Side-chain replacements in a minibinder at a histidine-rich helix

A histidine projects from a helix near the N-terminus of the target, a methyltransferase domain-containing protein from Actinomycetes. Its ring offers both a flat face for packing and nitrogens for hydrogen bonding, and it is flanked by arginines and further histidines. The design considered here is a 64-residue minibinder directed at this surface. All structures and outcomes below are computed predictions, plausible but untested by experiment.

Target sequence: MDEHTTPTPREPSAEAHTLHHRLRHFRDRFRAAADGYDRSTRQAAELEELMADYSILVTDEHHIELFAQLEHSRPAELATLTTELRTQSARCAAVTEKYRALRLIEGQTGTDGYFANVETCIDQEFGALAPTRESAVLLIGSGSFPMTLLTIAERTGASVTGLDIDPEAVELGRRVVKTLAGTPDITLECRPIEELPFTAEATHIVFSSTVETKYDLLERLHPITRDDVVVAMRFGDGLKSLFNYPRQDVNPEHWQQISTVHHPNQVFDVAVYTKPDHAGKAG

Starting binder sequence: GEEEHYQHTLALYERVAELSKQGYDEDDIFQLMELVEAVDYAPEEEREAKNEEFQKFLDEVLNK

Predicted starting complex, target first:
Amino acid sequence: MDEHTTPTPREPSAEAHTLHHRLRHFRDRFRAAADGYDRSTRQAAELEELMADYSILVTDEHHIELFAQLEHSRPAELATLTTELRTQSARCAAVTEKYRALRLIEGQTGTDGYFANVETCIDQEFGALAPTRESAVLLIGSGSFPMTLLTIAERTGASVTGLDIDPEAVELGRRVVKTLAGTPDITLECRPIEELPFTAEATHIVFSSTVETKYDLLERLHPITRDDVVVAMRFGDGLKSLFNYPRQDVNPEHWQQISTVHHPNQVFDVAVYTKPDHAGKAG
Amino acid sequence: GEEEHYQHTLALYERVAELSKQGYDEDDIFQLMELVEAVDYAPEEEREAKNEEFQKFLDEVLNK
Repeated sequence: MDEHTTPTPREPSAEAHTLHHRLRHFRDRFRAAADGYDRSTRQAAELEELMADYSILVTDEHHIELFAQLEHSRPAELATLTTELRTQSARCAAVTEKYRALRLIEGQTGTDGYFANVETCIDQEFGALAPTRESAVLLIGSGSFPMTLLTIAERTGASVTGLDIDPEAVELGRRVVKTLAGTPDITLECRPIEELPFTAEATHIVFSSTVETKYDLLERLHPITRDDVVVAMRFGDGLKSLFNYPRQDVNPEHWQQISTVHHPNQVFDVAVYTKPDHAGKAG
Repeated sequence: GEEEHYQHTLALYERVAELSKQGYDEDDIFQLMELVEAVDYAPEEEREAKNEEFQKFLDEVLNK
């Protein structure tokens, strides 16, 4: 430290340097894993371990201060690295789901245990607004192993539809649903959201955390969805933005955030939106 | 290869972090961090030389 000069940006601690080194390694490993996907399951175990390690890293509160040190010291380098990690980890999340689907379809895993640890976060995310048997639930970014839709359909009996822009993901997801779900009312589509009649019927819309365009889509959904629709937007801010696309501001004339649900044990958090109550507020 | 380089460099960063916790001189810790970073970012043909520079300075720090 030079005590005789104008203060310079803080130099990162030795632990912050370690974190930086690990993050650059994750970026390189993710890029290689995503580029190497060959529609087989040969690399599935290695990718699963990599994704688990990354999930631990981005949810460790100790890393929040270390990452802040790096952002202050090396803002341009960290902005680039963050963008790369977000892109490559999202690619790897999609590949992980494809491996999981392929293993199930090819008989490499049994059907038992897929409902073990059935995700209960839907109740936490919606509270009193949770889906019921009468609900119509639309999931944007349904993926190749659509556990959120499977969970909602199994627990509630609601009509559920999933959309994904990746036709391979939709094809695999349909086969997963056929294998696991028996007869629930589940539909998976690869179509523009505006062309799907279910969009106008949806009582609940859920956005996957890895959908980059989710806020653009939310704005486009305003004129074509029910006045009483409830939207769950999965996102990651701060350290979690290394694995998820972050929350953005919304047009307050079209959407209002009514709650935020923080999941300390998960890589994403949830913002819940509704449309402003024009009838109740006119007076 | 690249995995071995990653693991080696990680161990160097962790070593310096441990020395910092043990209360070694802050100027020495800063210099050690710069030397590890030089190993980290070095092109393959320079890595051994940069590692030797680190090890030499580490020995000097440990023998003060």

The histidine is target His21. Tyr6, Thr9, Leu10 and Tyr13 gather around it from the binder's first helix, while Asp40 reaches it from the second. Each variant is made from the best design so far and compared with it.

With Val16→Ala and Asp27→Gln, the binder ranks about the same. Val16, on its first helix, only grazes target Ala14, as does the smaller alanine. Position 27, on the second helix, has no lasting contact with the target as either acid or amide. The interface appears to gain and lose little, and the starting design is retained.

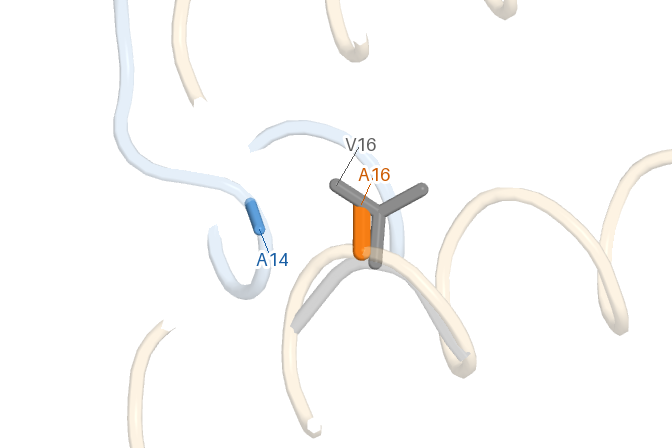
Binder Val16→Ala beside target Ala14, with the old side chain in gray, the new one in orange and the target in blue. Dashes in these pictures mark polar contacts in a single prediction; only those that persist from model to model count as bonds in the text.

Combining Ala17→Gly with Asp40→Lys makes predicted binding far weaker. In the starting design, binder Ala17 rests against target Ala14, and Asp40 forms a hydrogen bond to target His21 and a salt bridge with Arg24. The variant cannot be placed reliably on the target. Lysine would bring a positive charge toward the arginine and glycine tends to loosen a helix, so either could be responsible.

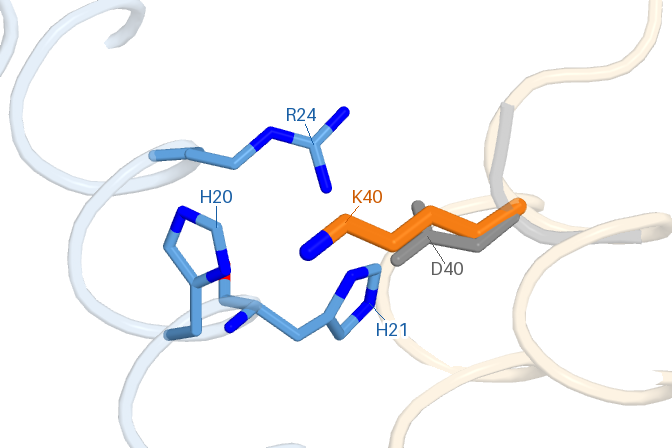
Binder Asp40→Lys near target His20, His21 and Arg24, with the variant laid onto the earlier design's pose.

Computed binding also goes down sharply with Tyr6→Met and Tyr41→Ile. Binder Tyr6 lies across target His21, Arg22 and His25, with a backbone hydrogen bond to His21, while Tyr41 leans on target Arg24 and hydrogen-bonds to Glu77. No dependable arrangement emerges for the variant. Both new side chains are hydrophobic but lack a ring and a hydroxyl, suggesting that nonpolar bulk is insufficient at one or both positions.

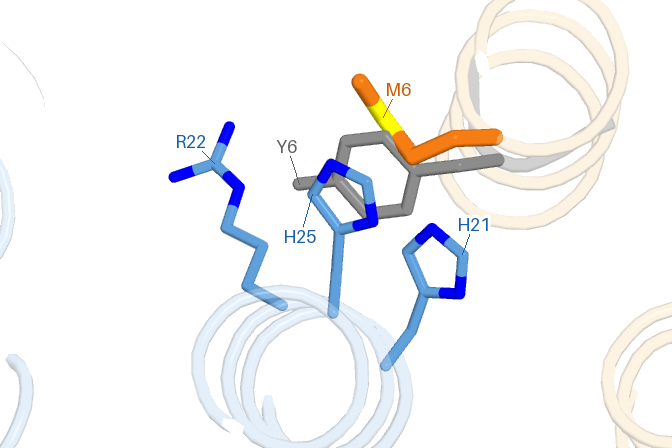
Binder Tyr6→Met with target His21, Arg22 and His25.

The variant carrying Glu37→Ala and Asp40→Asn ranks far lower. These acids of the binder's second helix form salt bridges with target Arg74 and Arg24, respectively, and Glu37 also touches His17. With both charges removed, the binding geometry becomes uncertain. Any relief of repulsion between binder Glu37 and nearby target Glu11 is probably outweighed by the lost pairing with the arginines.

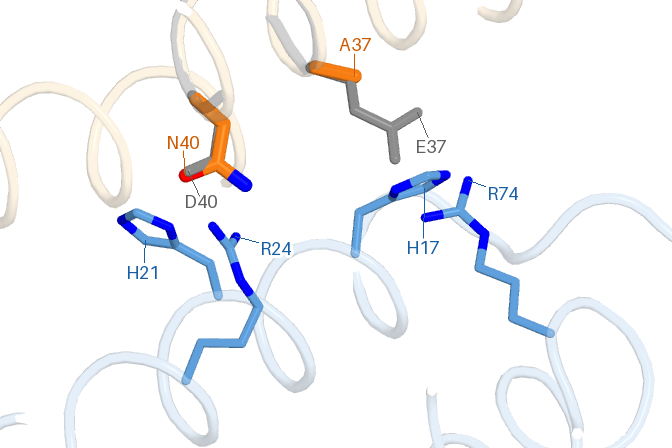
Binder Glu37→Ala and Asp40→Asn, overlaid on the earlier pose, with target His17, His21, Arg24 and Arg74.

Tyr6→Gly together with Leu10→Ala gives a much lower predicted affinity. The original residues sit a turn apart on the binder's first helix and jointly cover target His21 and Arg22. Glycine and alanine are too small to supply that surface, which may be why the variant finds no well-defined position on the target.

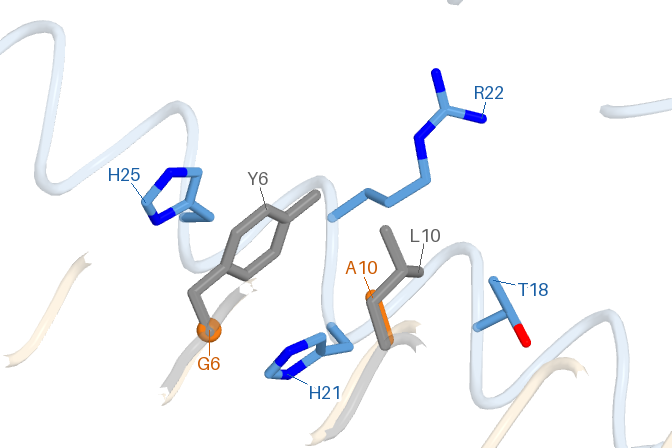
Binder Tyr6→Gly and Leu10→Ala, superimposed on the earlier pose, with target Thr18, His21, Arg22 and His25.

When Glu26→Arg accompanies Tyr41→Glu, predicted binding is far weaker. Binder Glu26 has no regular partner on the target, whereas Tyr41 spans target Arg24 and Glu77. A glutamate at position 41 might attract the arginine, but it would give up the ring and face another acid. This remains conjecture, since the modelled complex is unreliable and the charge reversal at position 26 could also contribute.

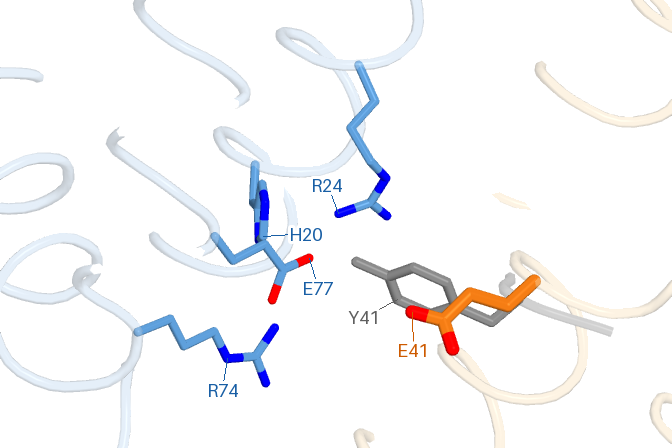
Binder Tyr41→Glu among target His20, Arg24, Arg74 and Glu77.

Glu3→Ala and Lys21→Leu send computed binding steeply down. They remove polar contacts at opposite ends of the binder's first helix, where Glu3 hydrogen-bonds to target His25 and Lys21 forms a salt bridge with target Glu15. Neither nonpolar side chain can make such an interaction, and the variant's placement is unresolved. These outer contacts may help align the helix, although their separate importance is unknown.

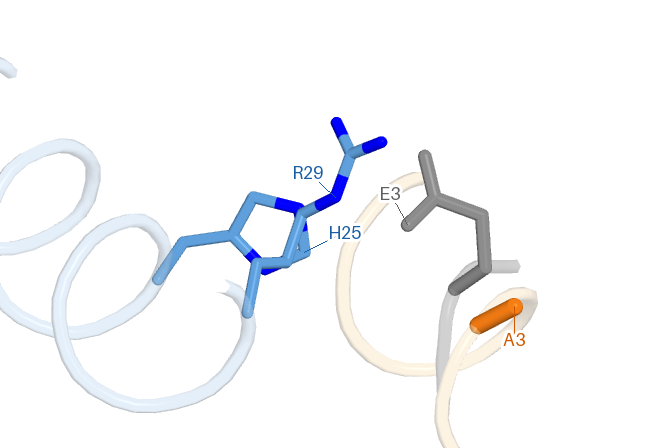
Binder Glu3→Ala near target His25 and Arg29.

A much lower rank follows from Glu3→His with Thr9→Gln. Histidine takes away the binder carboxylate that bonds to target His25, and glutamine puts a longer, more flexible chain where Thr9 sits against target His21. Both newcomers can form hydrogen bonds, yet no convincing complex results. Charge or fit may therefore matter more here than polarity alone.

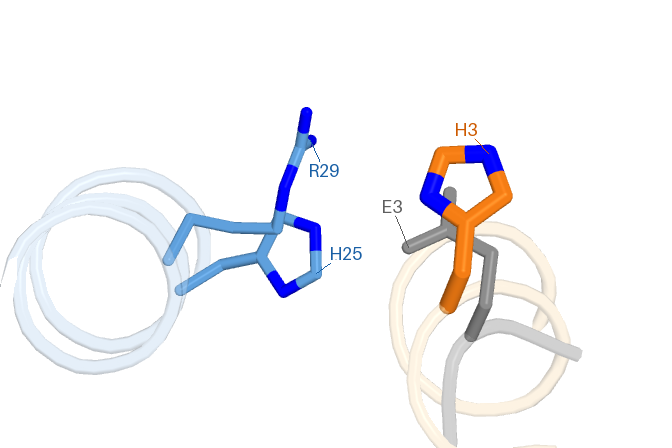
Binder Glu3→His, laid onto the earlier pose, beside target His25 and Arg29.

With Ser20→Glu and Asp27→Glu, predicted affinity is higher. Ser20, late in the binder's first helix, makes no persistent contact, but the longer glutamate reaches target Ser13 and Ala14 and hydrogen-bonds to the Ala14 backbone. Here a target loop turns into a helix, a setting in which exposed backbone amides commonly favor a carboxylate. Binder Val16 now settles against Ala14 as well, and Thr9 exchanges its packing against target His21 for a hydrogen bond. Position 27 remains unengaged, so Glu20 is the likelier source of the gain, though it is not tested alone. Both replacements are carried forward in the new best design so far.

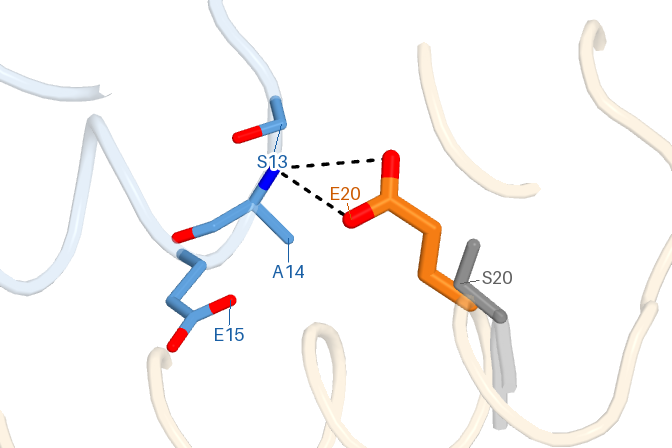
Binder Ser20→Glu with target Ser13, Ala14 and Glu15.

Adding Thr9→Ala and Leu10→Met to this design makes predicted binding much weaker. Alanine cannot keep the threonine's hydrogen bond to target His21 and only brushes that residue. Methionine preserves the leucine's contacts with target His21 and Arg22 and extends to Thr18, while binder Val16 loses its hold on Ala14. The wider reach of methionine seems not to compensate for these losses, and its flexibility may carry a cost of its own.

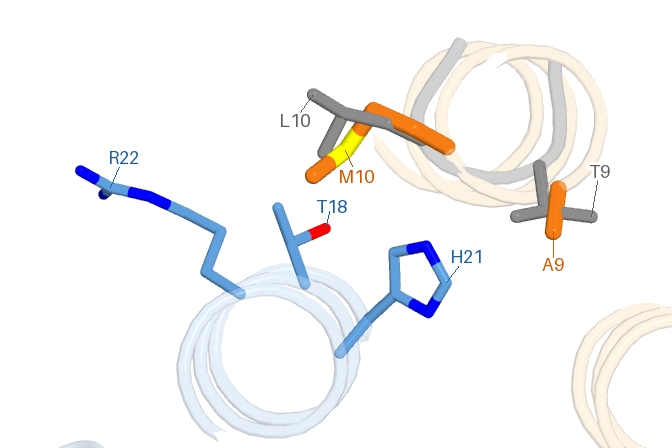
Binder Thr9→Ala and Leu10→Met with target Thr18, His21 and Arg22.

The pair Tyr13→Asn and Tyr41→Gln ranks far lower than the best design so far. Binder Tyr13 covers target His17, Thr18 and His21, and Tyr41 at this stage lies against target Arg24 while hydrogen-bonding to both it and Glu77. The amides remain polar but offer much less surface than the rings, a plausible reason why the variant has no clear binding mode.

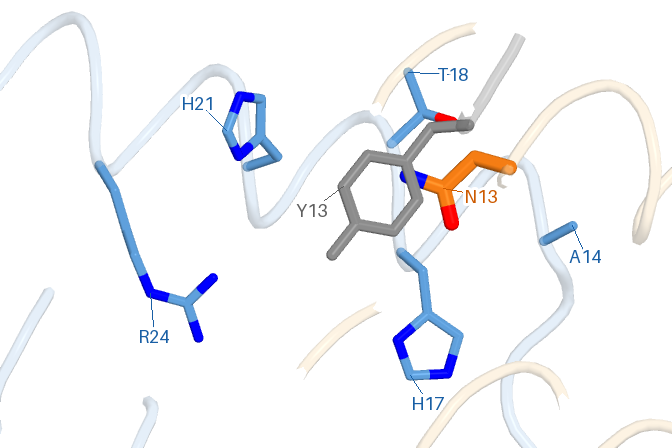
Binder Tyr13→Asn among target Ala14, His17, Thr18, His21 and Arg24.

For Leu10→Trp with Tyr41→Ser, computed binding goes down by a wide margin. Tryptophan may be too bulky for the leucine's place beside target His21 and Arg22, and serine is probably too short to follow the tyrosine to target Arg24 and Glu77. The predicted structure is too uncertain to distinguish crowding at one position from lost contact at the other.

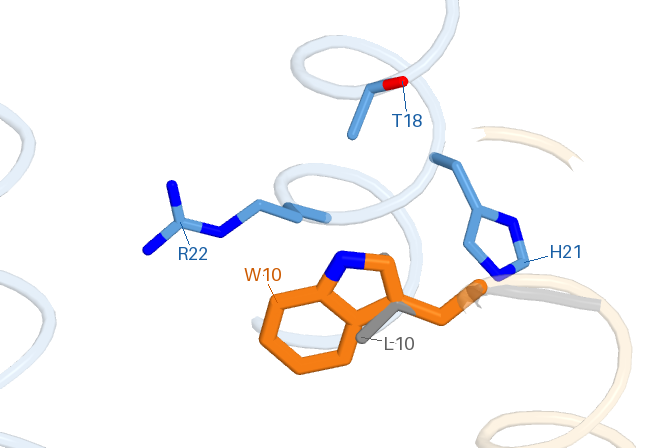
Binder Leu10→Trp beside target Thr18, His21 and Arg22.

Predicted affinity is likewise far lower with Leu10→Val and Asp40→His. Valine has less reach than leucine toward target His21 and Arg22 and is less suited to a helix. Histidine lacks the negative charge with which binder Asp40 engages target Arg24. Both helices may thus lose their grip around His21, although there is no trustworthy pose in which to check this.

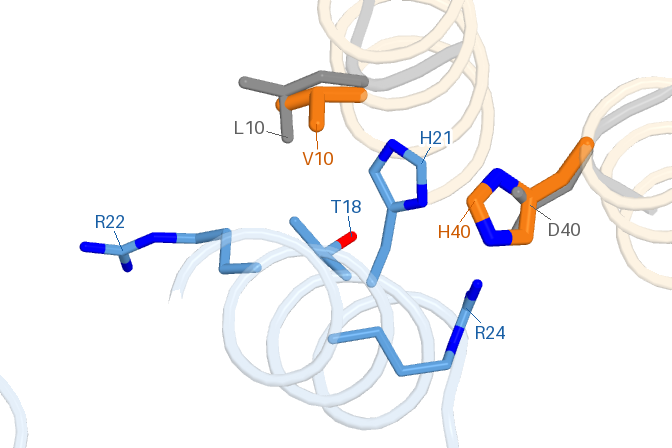
Binder Leu10→Val and Asp40→His, placed on the earlier pose, with target Thr18, His21, Arg22 and Arg24.

Glu3→Asp and Asp40→Glu produce a variant that ranks far lower, even though both charges are conserved. The shorter Asp3 loses the hydrogen bond to target His25 and scarcely reaches it. The longer Glu40 keeps the hydrogen bond to target His21 and the salt bridge with Arg24, and also presses against His21, but binder Tyr41 no longer rests on Arg24. Length appears to matter, whether because one acid falls short or because the other disturbs its neighbor.

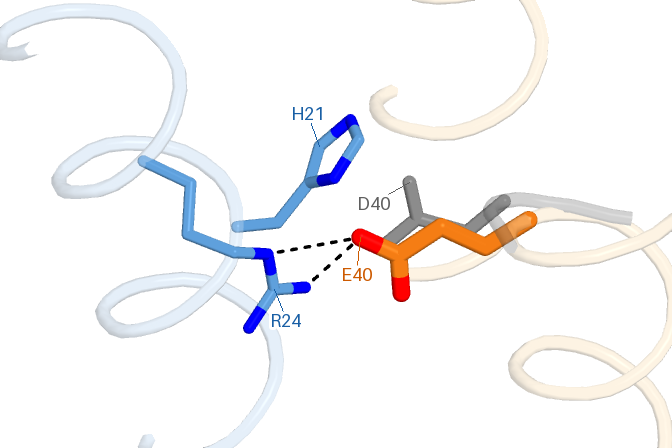
Binder Asp40→Glu with target His21 and Arg24.

After Glu3→Leu and Glu37→Asp, predicted binding is much weaker. Leucine forfeits the hydrogen bond to target His25 and finds no stable contact in its place. Asp37 retains the salt bridge with target Arg74 but loses the packing and hydrogen bond that Glu37 makes with His17 in the best design so far. The contacts with one or both histidines are probably valuable, since keeping the salt bridge does not prevent the decline.

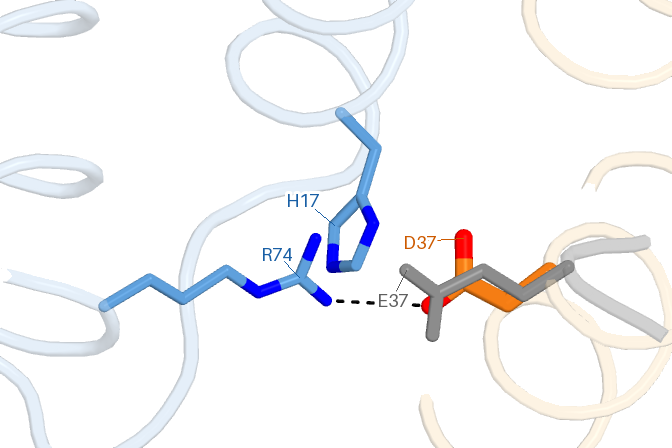
Binder Glu37→Asp with target His17 and Arg74.

Computed binding goes down with Ala17→Val and Tyr41→Phe, though less steeply. Valine touches target Ala14 and Glu15, just as the alanine now does. Phenylalanine keeps a ring against target Arg24 but lacks the hydroxyl for hydrogen bonds to Arg24 and Glu77, and binder Thr9 shifts from hydrogen bonding to packing at His21. The missing hydroxyl is a reasonable explanation, and the retained ring may be why this variant suffers less than the others altered at position 41. An effect of the valine cannot be excluded.

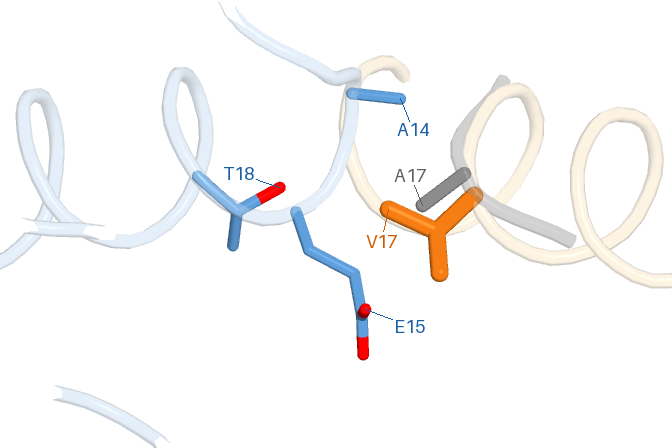
Binder Ala17→Val near target Ala14, Glu15 and Thr18.

With His5→Phe and Met33→Ile, predicted binding is stronger. Position 5, on the binder's first helix, has no sustained target contact before or after. On the second helix, isoleucine meets target Ala14 and His17 as methionine does, and elsewhere binder Thr9 trades its hydrogen bond to His21 for packing. These contacts do not explain the gain, although the less flexible isoleucine might fit more snugly or phenylalanine might stabilize the binder itself. Both replacements are kept.

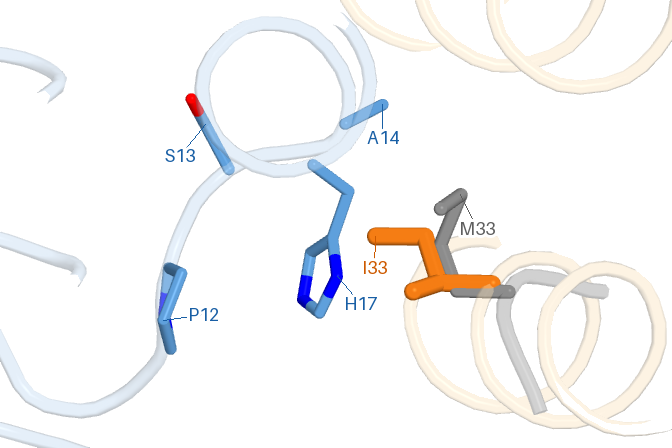
Binder Met33→Ile with target Pro12, Ser13, Ala14 and His17.

This variant is the best design overall. It carries His5→Phe, Ser20→Glu, Asp27→Glu and Met33→Ile, ranks far higher than the starting design, and has a confidently predicted interface.

Final binder sequence: GEEEFYQHTLALYERVAELEKQGYDEEDIFQLIELVEAVDYAPEEEREAKNEEFQKFLDEVLNK

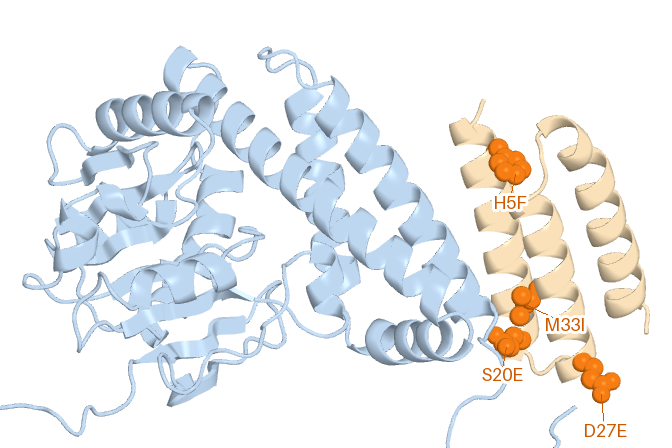
The whole final complex, with the target in pale blue, the binder in pale orange and the side chains that differ from the start as orange spheres.

Because the replacements come in pairs, the preferences of single positions are inferred. Around target His21, the predictions favor a close-fitting surface on the binder's first helix, with aromatic Tyr6 and Tyr13, medium-sized nonpolar Leu10 and compact Thr9, whose hydrogen bond appears dispensable. They favor a glutamate toward each end of that helix, Glu3 for target His25 and Glu20 for the backbone of Ala14. Modest nonpolar side chains, binder Val16, Ala17 and Ile33, surround that alanine, while Phe30 lies against target Glu11.

On the second helix, the predictions favor acids of particular lengths facing the target's histidines and arginines: glutamate at 37 for His17 and Arg74, and aspartate at 40 for His21 and Arg24. Position 41 does best as tyrosine, offering its ring to target Arg24 and its hydroxyl to Arg24 and Glu77. The changes to avoid, on this computed evidence, are removing the interface's aromatic rings, resizing Leu10, introducing glycine into the first helix, and neutralizing, reversing or changing the length of the acids at binder positions 3, 37 and 40.